# Nanobody mutations against a GIY-YIG domain-containing protein

The target was a GIY-YIG domain-containing protein from the Terrabacteria group.

Target sequence: MNDQVRRKELRAQYKQTHPEAGVYRIINHENSKVLLSSSPNLASVRNRLAFAKSTNSPGALDQRLRDDIRRFGIDAFSLEILEVLETKPEMTPAEIRDDLAVLEELWRERQDPLLLY

Starting nanobody, numbered sequentially along the chain: QVQLVESGGGLVQAGGSLRLSCAASGYTDGIKIMGWFRQAPGKEREGVAAMAVEKGYTLYADSVKGRFTISRDKGKNTVYLQMDSLKPEDTATYYCAARVRKSPGTYERQWGQGTQVTVSS

Predicted complex (target, then binder):
């Protein structure tokens, strides 16, 4: 088995079991603009950014960042977890998504709208 | 339209406490978020605390975490701001605010008239 196939297998083996949900922002350090968003799986967001940086391939990231990734480079961007949503075992995926939308709106009240993607 | 009425402001010595109230009235079915902003003379209005009224999620400014607590009366559209360990820099006009769903995808913010909080050293 060659090294590239082995690397892919190792990445696939790193599966989530109990993902943290939450609100995050991706910060462009060159111009201070931020993308505010939420995810039921914060580890997935972390992994997508790390993968984009290691491969210089930003296609998995939010399209709102595309032009500035081209302009400033992917290394200008970092991830900040703003809040982890406390979930309970009885919550459905739809309920988690609804609560994330509410939490994202609370955090939007704190952002400079001129600096939002 | 939603109307917001604040009460509970006043003069207090540093280290003291105050409790602000904000009652919402009118067409309140669309209220999603209620919270508090403040504005000191010569400064911009800043967010202090906010609550998602149905789910109870809260958010605080870093400068007030651990000292201020937002809460609600579950039977009414009333939120409270308990302000403990007050400092002179907390002196400001405090405004209640609501984010109200006007139609699908359309929201507006409503403001109260403001209530003065003055913290003497």
């Amino acid at each position: 088995m060659n090294d590239q196939v082995r690397r892919k297998e190792l990445r696939a083996q790193y599966k989530q079991t109990h993902p943290e949900a939450g609100v995050y922002r991706i910060i462009n350090h060159e111009n201070s603009k931020v993308l505010l968003s939420s995810s039921p799986n914060l580890a997935s967001v972390r992994n997508r950014l790390a993968f984009a940086k290691s491969t210089n391939s930003p296609g998995a990231l939010d399209q709102r960042l595309r032009d500035d990734i081209r302009r400033f480079g992917i290394d200008a961007f970092s991830l900040e977890i703003l809040e982890v949503l406390e979930t309970k075992p009885e919550m459905t995926p739809a309920e988690i998504r609804d609560d994330l939308a509410v939490l994202e709106e609370l955090w939007r009240e704190r952002q400079d709208p001129l600096l939002l993607y | 339209q939603v109307q917001l009425v604040e009460s509970g402001g006043g003069l207090v010595q540093a280290g003291g406490s105050l409790r602000l109230s904000c009652a919402a009235s009118g067409y309140t079915d669309g209220i999603k978020i209620m919270g508090w902003f403040r504005q000191a003379p010569g400064k911009e209005r800043e967010g202090v605390a906010a609550m998602a009224v149905e789910k109870g999620y809260t958010l605080y400014a870093d400068s007030v975490k651990g000292r201020f607590t937002i809460s609600r009366d579950k039977g009414k559209n009333t939120v409270y701001l308990q302000m403990d360990s007050l400092k002179p820099e907390d002196t400001a006009t405090y405004y209640c605010a609501a984010r109200v769903r006007k139609s699908p995808g359309t929201y507006e913010r409503q403001w109260g008239q403001g209530t003065q909080v003055t913290v003497s050293s």

All structures were computed, so every effect on binding described here is a prediction, not a measurement.

## CDR2 and the loops on either side

Y57L, in the binder's CDR2, was expected to hurt binding severely. The tyrosine had rested against target L85, D99 and L103 and hydrogen-bonded to D99. With leucine, the complex could not be modeled reliably. Leucine keeps the hydrophobic character but lacks the broad ring and the hydroxyl, either of which may have mattered.

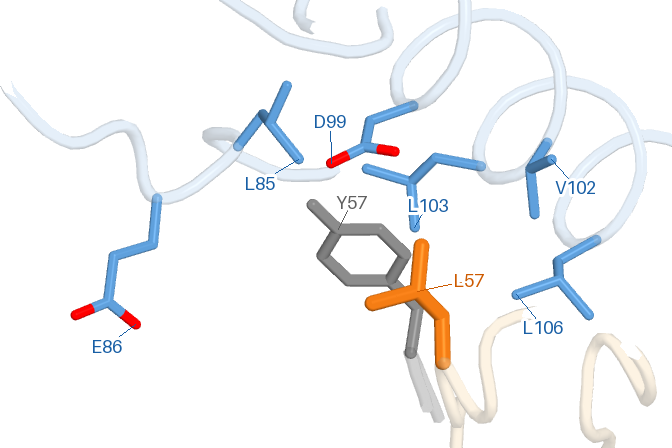
Y57L near target L85, D99 and L103, with the old side chain in gray, the new one in orange and target residues in blue. Dashes in these pictures mark polar contacts in a single prediction; the text follows the consensus of the predictions, so the two can differ.

The pair K32R+T106V was expected to help, and it became the best design so far. In CDR1, K32 had made no lasting contact, whereas R32 formed a salt bridge with target E105. Binder position 106, in CDR3, had no persistent contact as threonine or valine. Arginine's longer reach toward the carboxylate is a plausible explanation, although neither mutation was tried alone.

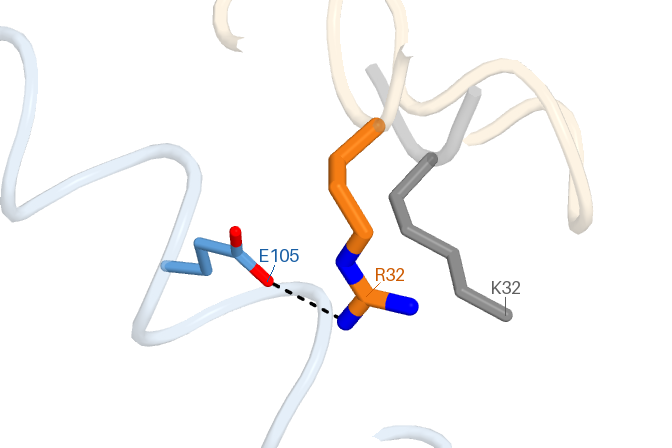
K32R beside target E105.

A large loss of binding was expected from L59S. This CDR2 leucine had lain against L106, W107 and R110 on the target helix. Serine hydrogen-bonded to R110 but gave up that packing. Binder D62 gained a salt bridge with R110, while R32 lost its bridge to target E105. The new polar contacts apparently could not make up for the hydrophobic surface removed.

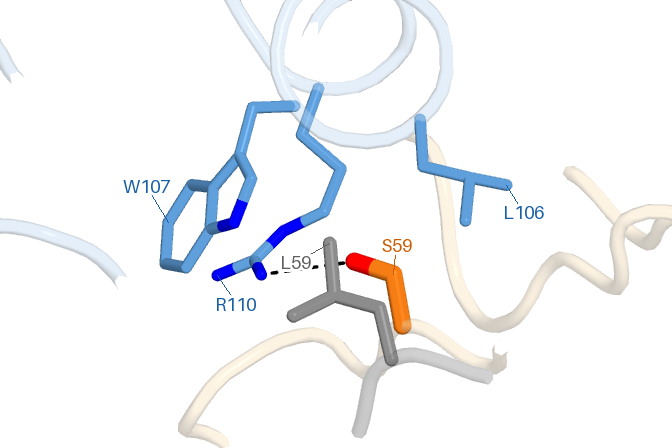
L59S with target L106, W107 and R110.

In CDR3, R109T was also expected to hurt badly. The binder's arginine had formed a salt bridge with target E109, and the threonine design yielded no dependable binding pose. A short, neutral side chain cannot supply that charge pairing, which suggests that it helped hold the loop against the helix.

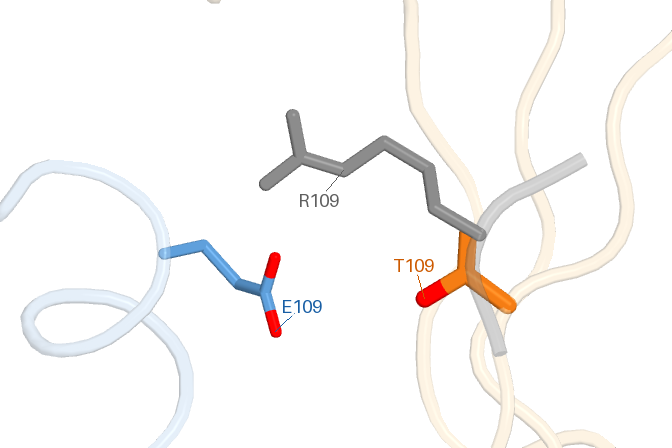
R109T near target E109.

R32K+Y57E was expected to do considerable harm. It replaced both the arginine paired with target E105 and the tyrosine contacting target L85, D99 and L103, and no trustworthy pose emerged. Glutamate would put a negative charge beside D99 and nonpolar leucines, a probable mismatch, but its effect could not be separated from that of the return to lysine.

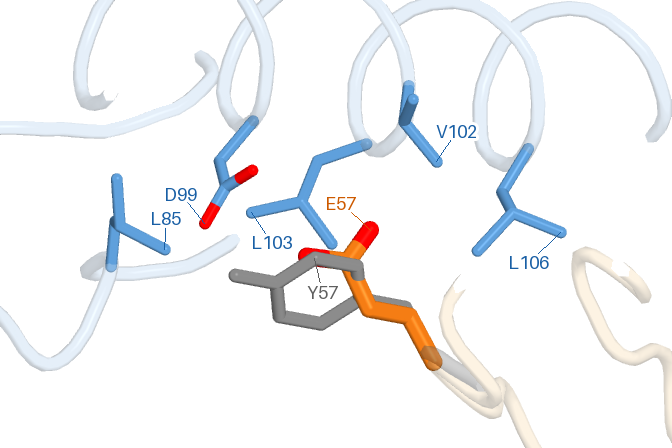
Y57E near target L85, D99 and L103, with the variant laid onto the earlier design's pose.

## CDR1 and the contacts along the target helix

G30S was expected to help and was carried forward with K32R+T106V. Neither residue at this CDR1 position held a contact with the target. Elsewhere, binder R109 gained a hydrogen bond to the backbone of target E109, and framework residue Y60 lost its backbone hydrogen bond to target R110. Serine may have restrained the flexible loop, but the contacts did not directly explain the gain.

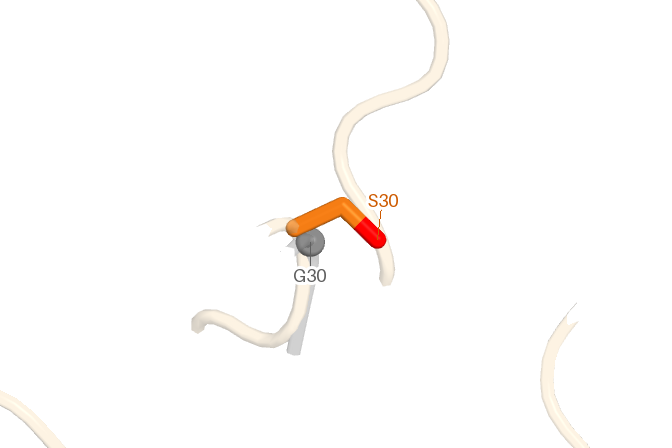
G30S, with no target residue close enough to be drawn.

Reversing a CDR1 charge with R32E was expected to hurt. In the best design so far, R32 both packed against target E105 and formed a salt bridge with it, whereas glutamate made no sustained contact. Like charges would tend to keep the side chains apart, and the result supported a useful role for the arginine.

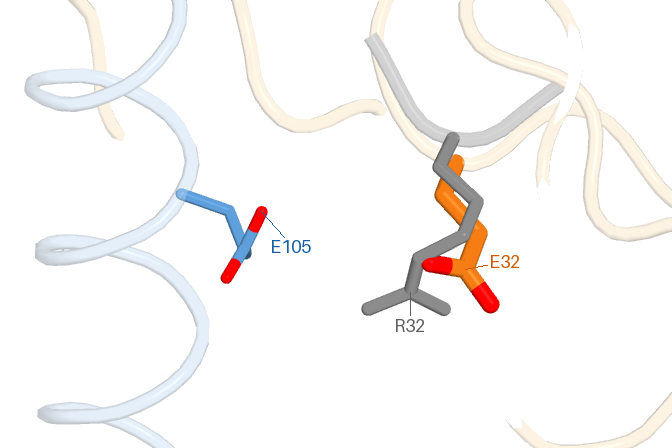
R32E beside target E105.

R109K, though conservative, was expected to hurt as well. The binder's lysine kept the salt bridge with target E109 but lost the hydrogen bond to that residue's backbone, while binder Y57 added packing against target V102. Arginine's guanidinium group can donate hydrogen bonds in several directions, which may have let it engage side chain and backbone together.

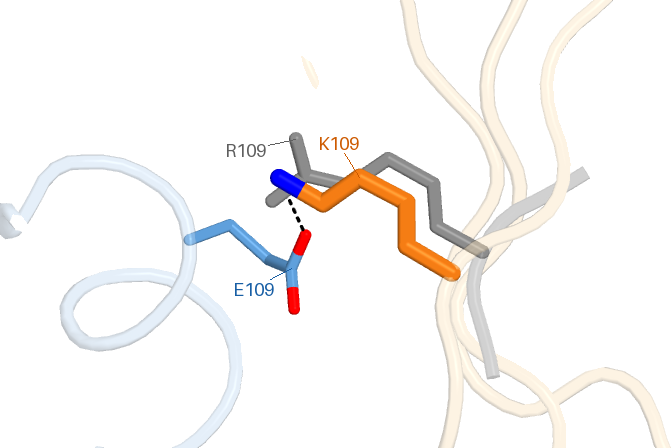
R109K beside target E109.

Y57L was tried again, now alongside G30S+K32R+T106V, and was once more expected to hurt severely. Removing the tyrosine that covered target L85 and L103 and hydrogen-bonded to D99 again left the binder's placement uncertain. The mutations accumulated elsewhere evidently did not compensate.

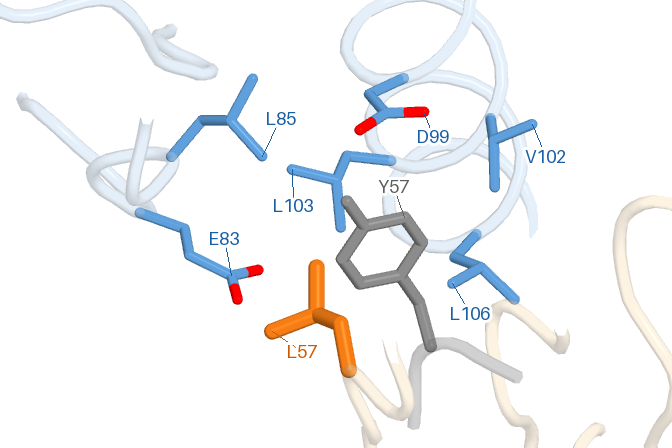
Y57L near target L85, D99, V102 and L103.

For the CDR3 pair R99P+R109K, binding was expected to stay about the same, and neither mutation was kept. Binder R99 had packed against and formed salt bridges with target E105 and E109; proline retained only the packing against E109. Binder K109 again kept its salt bridge without the backbone hydrogen bond. Since R109K alone had been unfavorable, proline seemed to offset it, perhaps by stiffening the loop. The charge at binder position 99 therefore appeared dispensable in this setting.

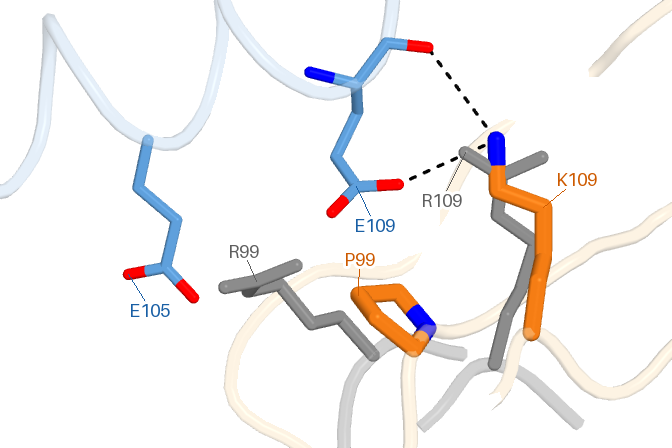
R99P+R109K with target E105 and E109.

## CDR2 and CDR3 around target L106 and R110

With A50T, the mutation was expected to help, and this became the best design so far. The CDR2 alanine had only grazed target L106, whereas threonine hydrogen-bonded to target R110. A small side chain bearing a hydroxyl apparently gave the arginine a partner without crowding the neighboring residues.

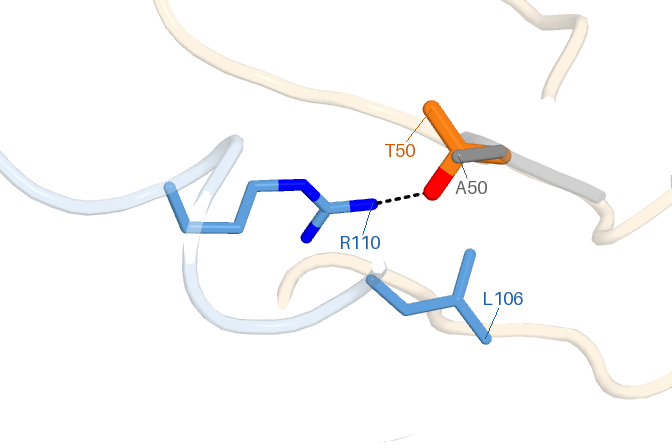
A50T with target L106 and R110.

A52R+R99K was expected to hurt greatly. Binder A52, in CDR2, had sat against target L106, and binder R99 had paired with target E105 and E109. The double mutant could not be placed on the target with confidence. A long, charged residue in the alanine's place may have crowded L106, especially as position 99 had earlier tolerated proline, but neither mutation was isolated.

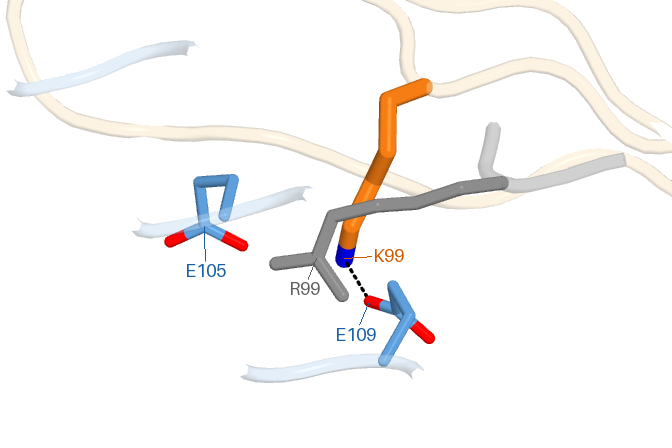
R99K near target E105 and E109.

L59T was expected to weaken binding sharply. Threonine still packed against target L106 and W107 but lost the leucine's packing and backbone hydrogen bond with R110. Binder Y60 regained its backbone hydrogen bond to R110. However, the hydrogen bonds from binder T50 to R110 and from binder R109 to the target E109 backbone disappeared, as did packing between binder K55 and target V102. The shorter side chain seemed to unsettle contacts well beyond its own.

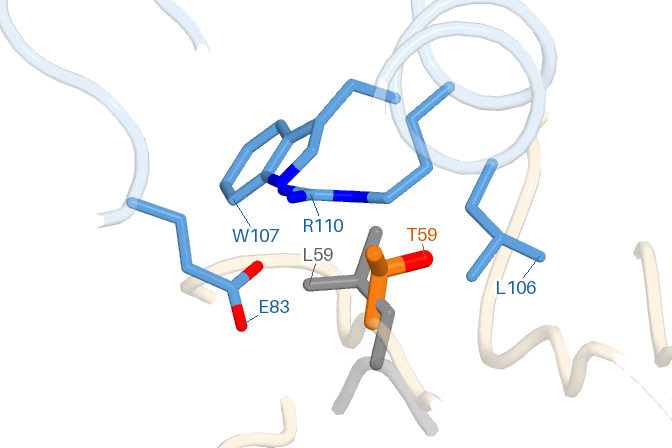
L59T with target L106, W107 and R110.

The mutation T50D was expected to hurt. Aspartate replaced the threonine's hydrogen bond to target R110 with a salt bridge, so the contacts alone did not account for the loss. One possibility is that stripping water from a carboxylate so near the hydrophobic target L106 cost more than the charge pair returned.

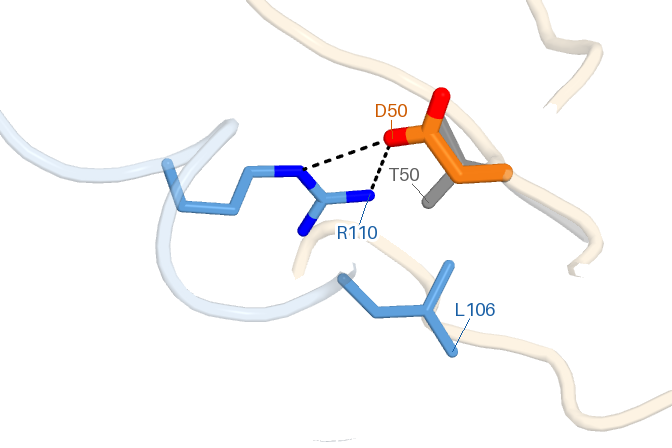
T50D with target L106 and R110.

Y107L, in CDR3, was likewise expected to hurt. Both residues made only marginal contact with target E105. With leucine, however, binder R99 lost its packing and salt bridge with E105, while binder Y57 gained packing against target V102. The aromatic ring may have supported the shape of CDR3. The lost bridge was probably not the whole explanation, because R99P+R109K had given it up at little overall cost.

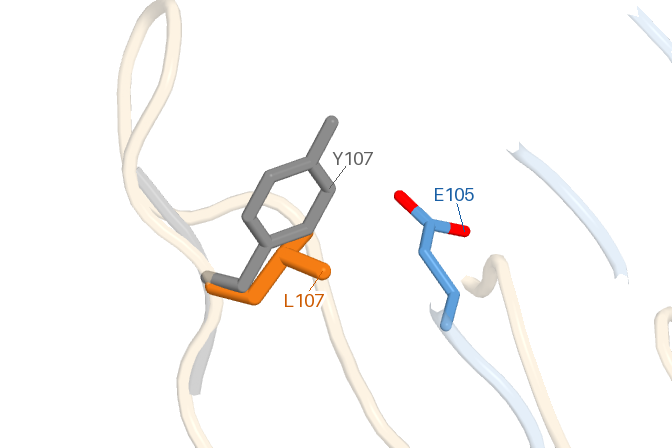
Y107L near target E105.

## The CDR2 face at positions 57 and 59

A steep drop in binding was expected for L59V. Valine still lay against target L106, W107 and R110, but the backbone hydrogen bond to R110 was lost, along with the hydrogen bond from binder T50 to the same arginine. Hydrophobicity alone thus seemed insufficient. Valine is shorter than leucine and branches closer to the backbone, which may have altered how CDR2 sat against the helix.

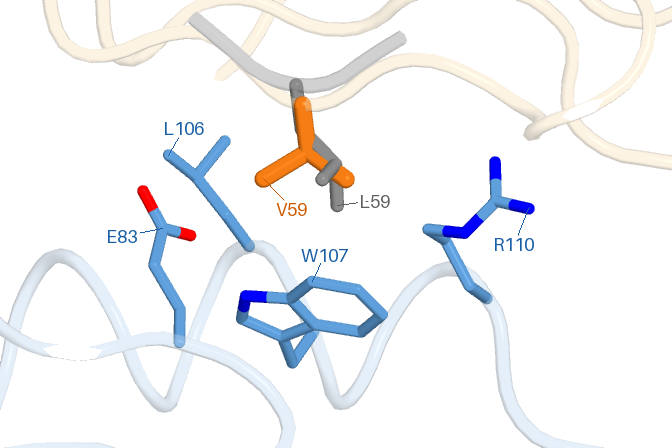
L59V with target L106, W107 and R110.

L59F+Y107F was expected to hurt heavily. Binder L59 had fitted against target L106, W107 and R110, and binder Y107 had just brushed target E105. With phenylalanine at both positions, no reliable complex was obtained. The ring may have been too bulky for the leucine's site, although a contribution from losing the tyrosine hydroxyl could not be excluded.

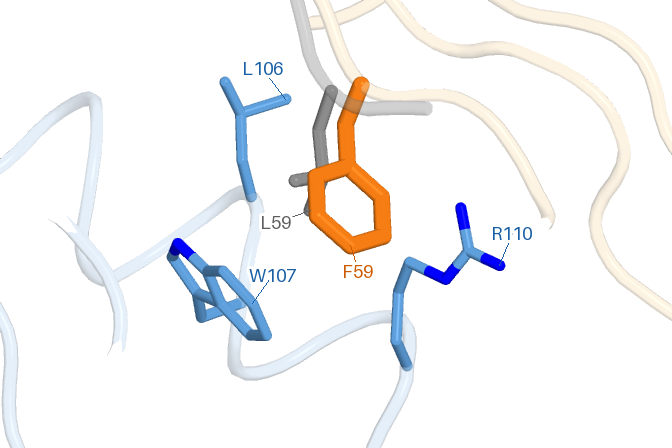
L59F near target L106, W107 and R110.

For Y57K+V106T, the combination was expected to hurt substantially. The binder shifted on the target, and K57 formed a salt bridge with target E83 and packed against target L106, abandoning the tyrosine's contacts with L85, D99 and L103. Binder position 106 still had no regular contact. Binder R32 lost its salt bridge with target E105, T50 its hydrogen bond to R110, and A52 its packing against L106. Loss of the tyrosine was the likelier cause, though the reversion at binder position 106 may have contributed.

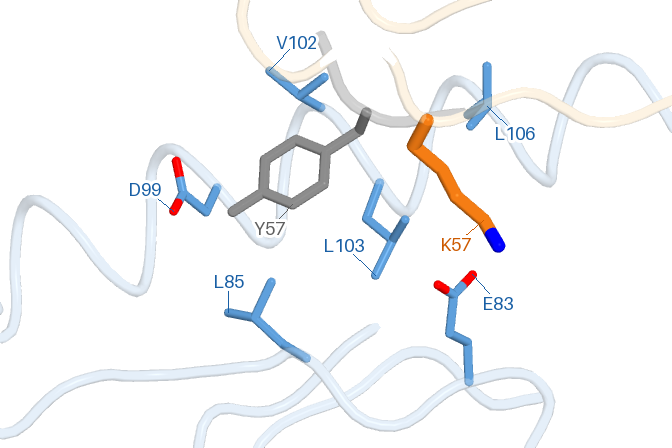
Y57K near target E83, L85, D99, L103 and L106.

## What the target favors

The best design overall carried G30S+K32R+A50T+T106V. It was expected to bind far better than the starting nanobody, and its interface was modeled with confidence.

Final sequence: QVQLVESGGGLVQAGGSLRLSCAASGYTDSIRIMGWFRQAPGKEREGVATMAVEKGYTLYADSVKGRFTISRDKGKNTVYLQMDSLKPEDTATYYCAARVRKSPGVYERQWGQGTQVTVSS

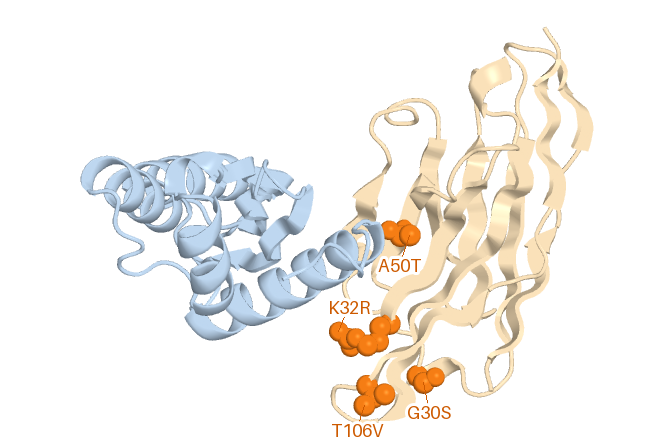
The whole final complex, with the target in pale blue, the binder in pale orange and side chains that differ from the start as orange spheres.

The predictions favored a binder that covered the hydrophobic face of the target helix spanning D99 to R110, together with the loop residue L85. CDR2 supplied most of this cover. Binder position 57 called for tyrosine, whose ring packed against target L85 and L103 while it hydrogen-bonded to D99. Position 59 called for leucine against target L106, W107 and R110. Every design that replaced either residue was expected to bind far worse.

Along the helix's acidic edge, the predictions favored arginine at binder positions 32 and 109, facing target E105 and E109, respectively. Binder R99 also paired with these glutamates but appeared more replaceable. Beside target R110, a small, neutral hydrogen-bonding threonine at binder position 50 was preferred to alanine or aspartate. Away from the main contacts, serine was favored over glycine at binder position 30, and tyrosine over leucine at 107. Binder I33, against target E105 and L106, and K55, against target D99 and V102, contributed to the interface but were never varied.

The predictions argued against shortening binder L59, replacing Y57 with an aliphatic or charged residue, placing an acid at binder position 32 and removing the positive charge at 109. Bulkier residues at binder positions 52 and 59 were also suspect, though tried only in combinations. A new salt bridge was no guarantee of better predicted binding, particularly when it came at the expense of existing packing.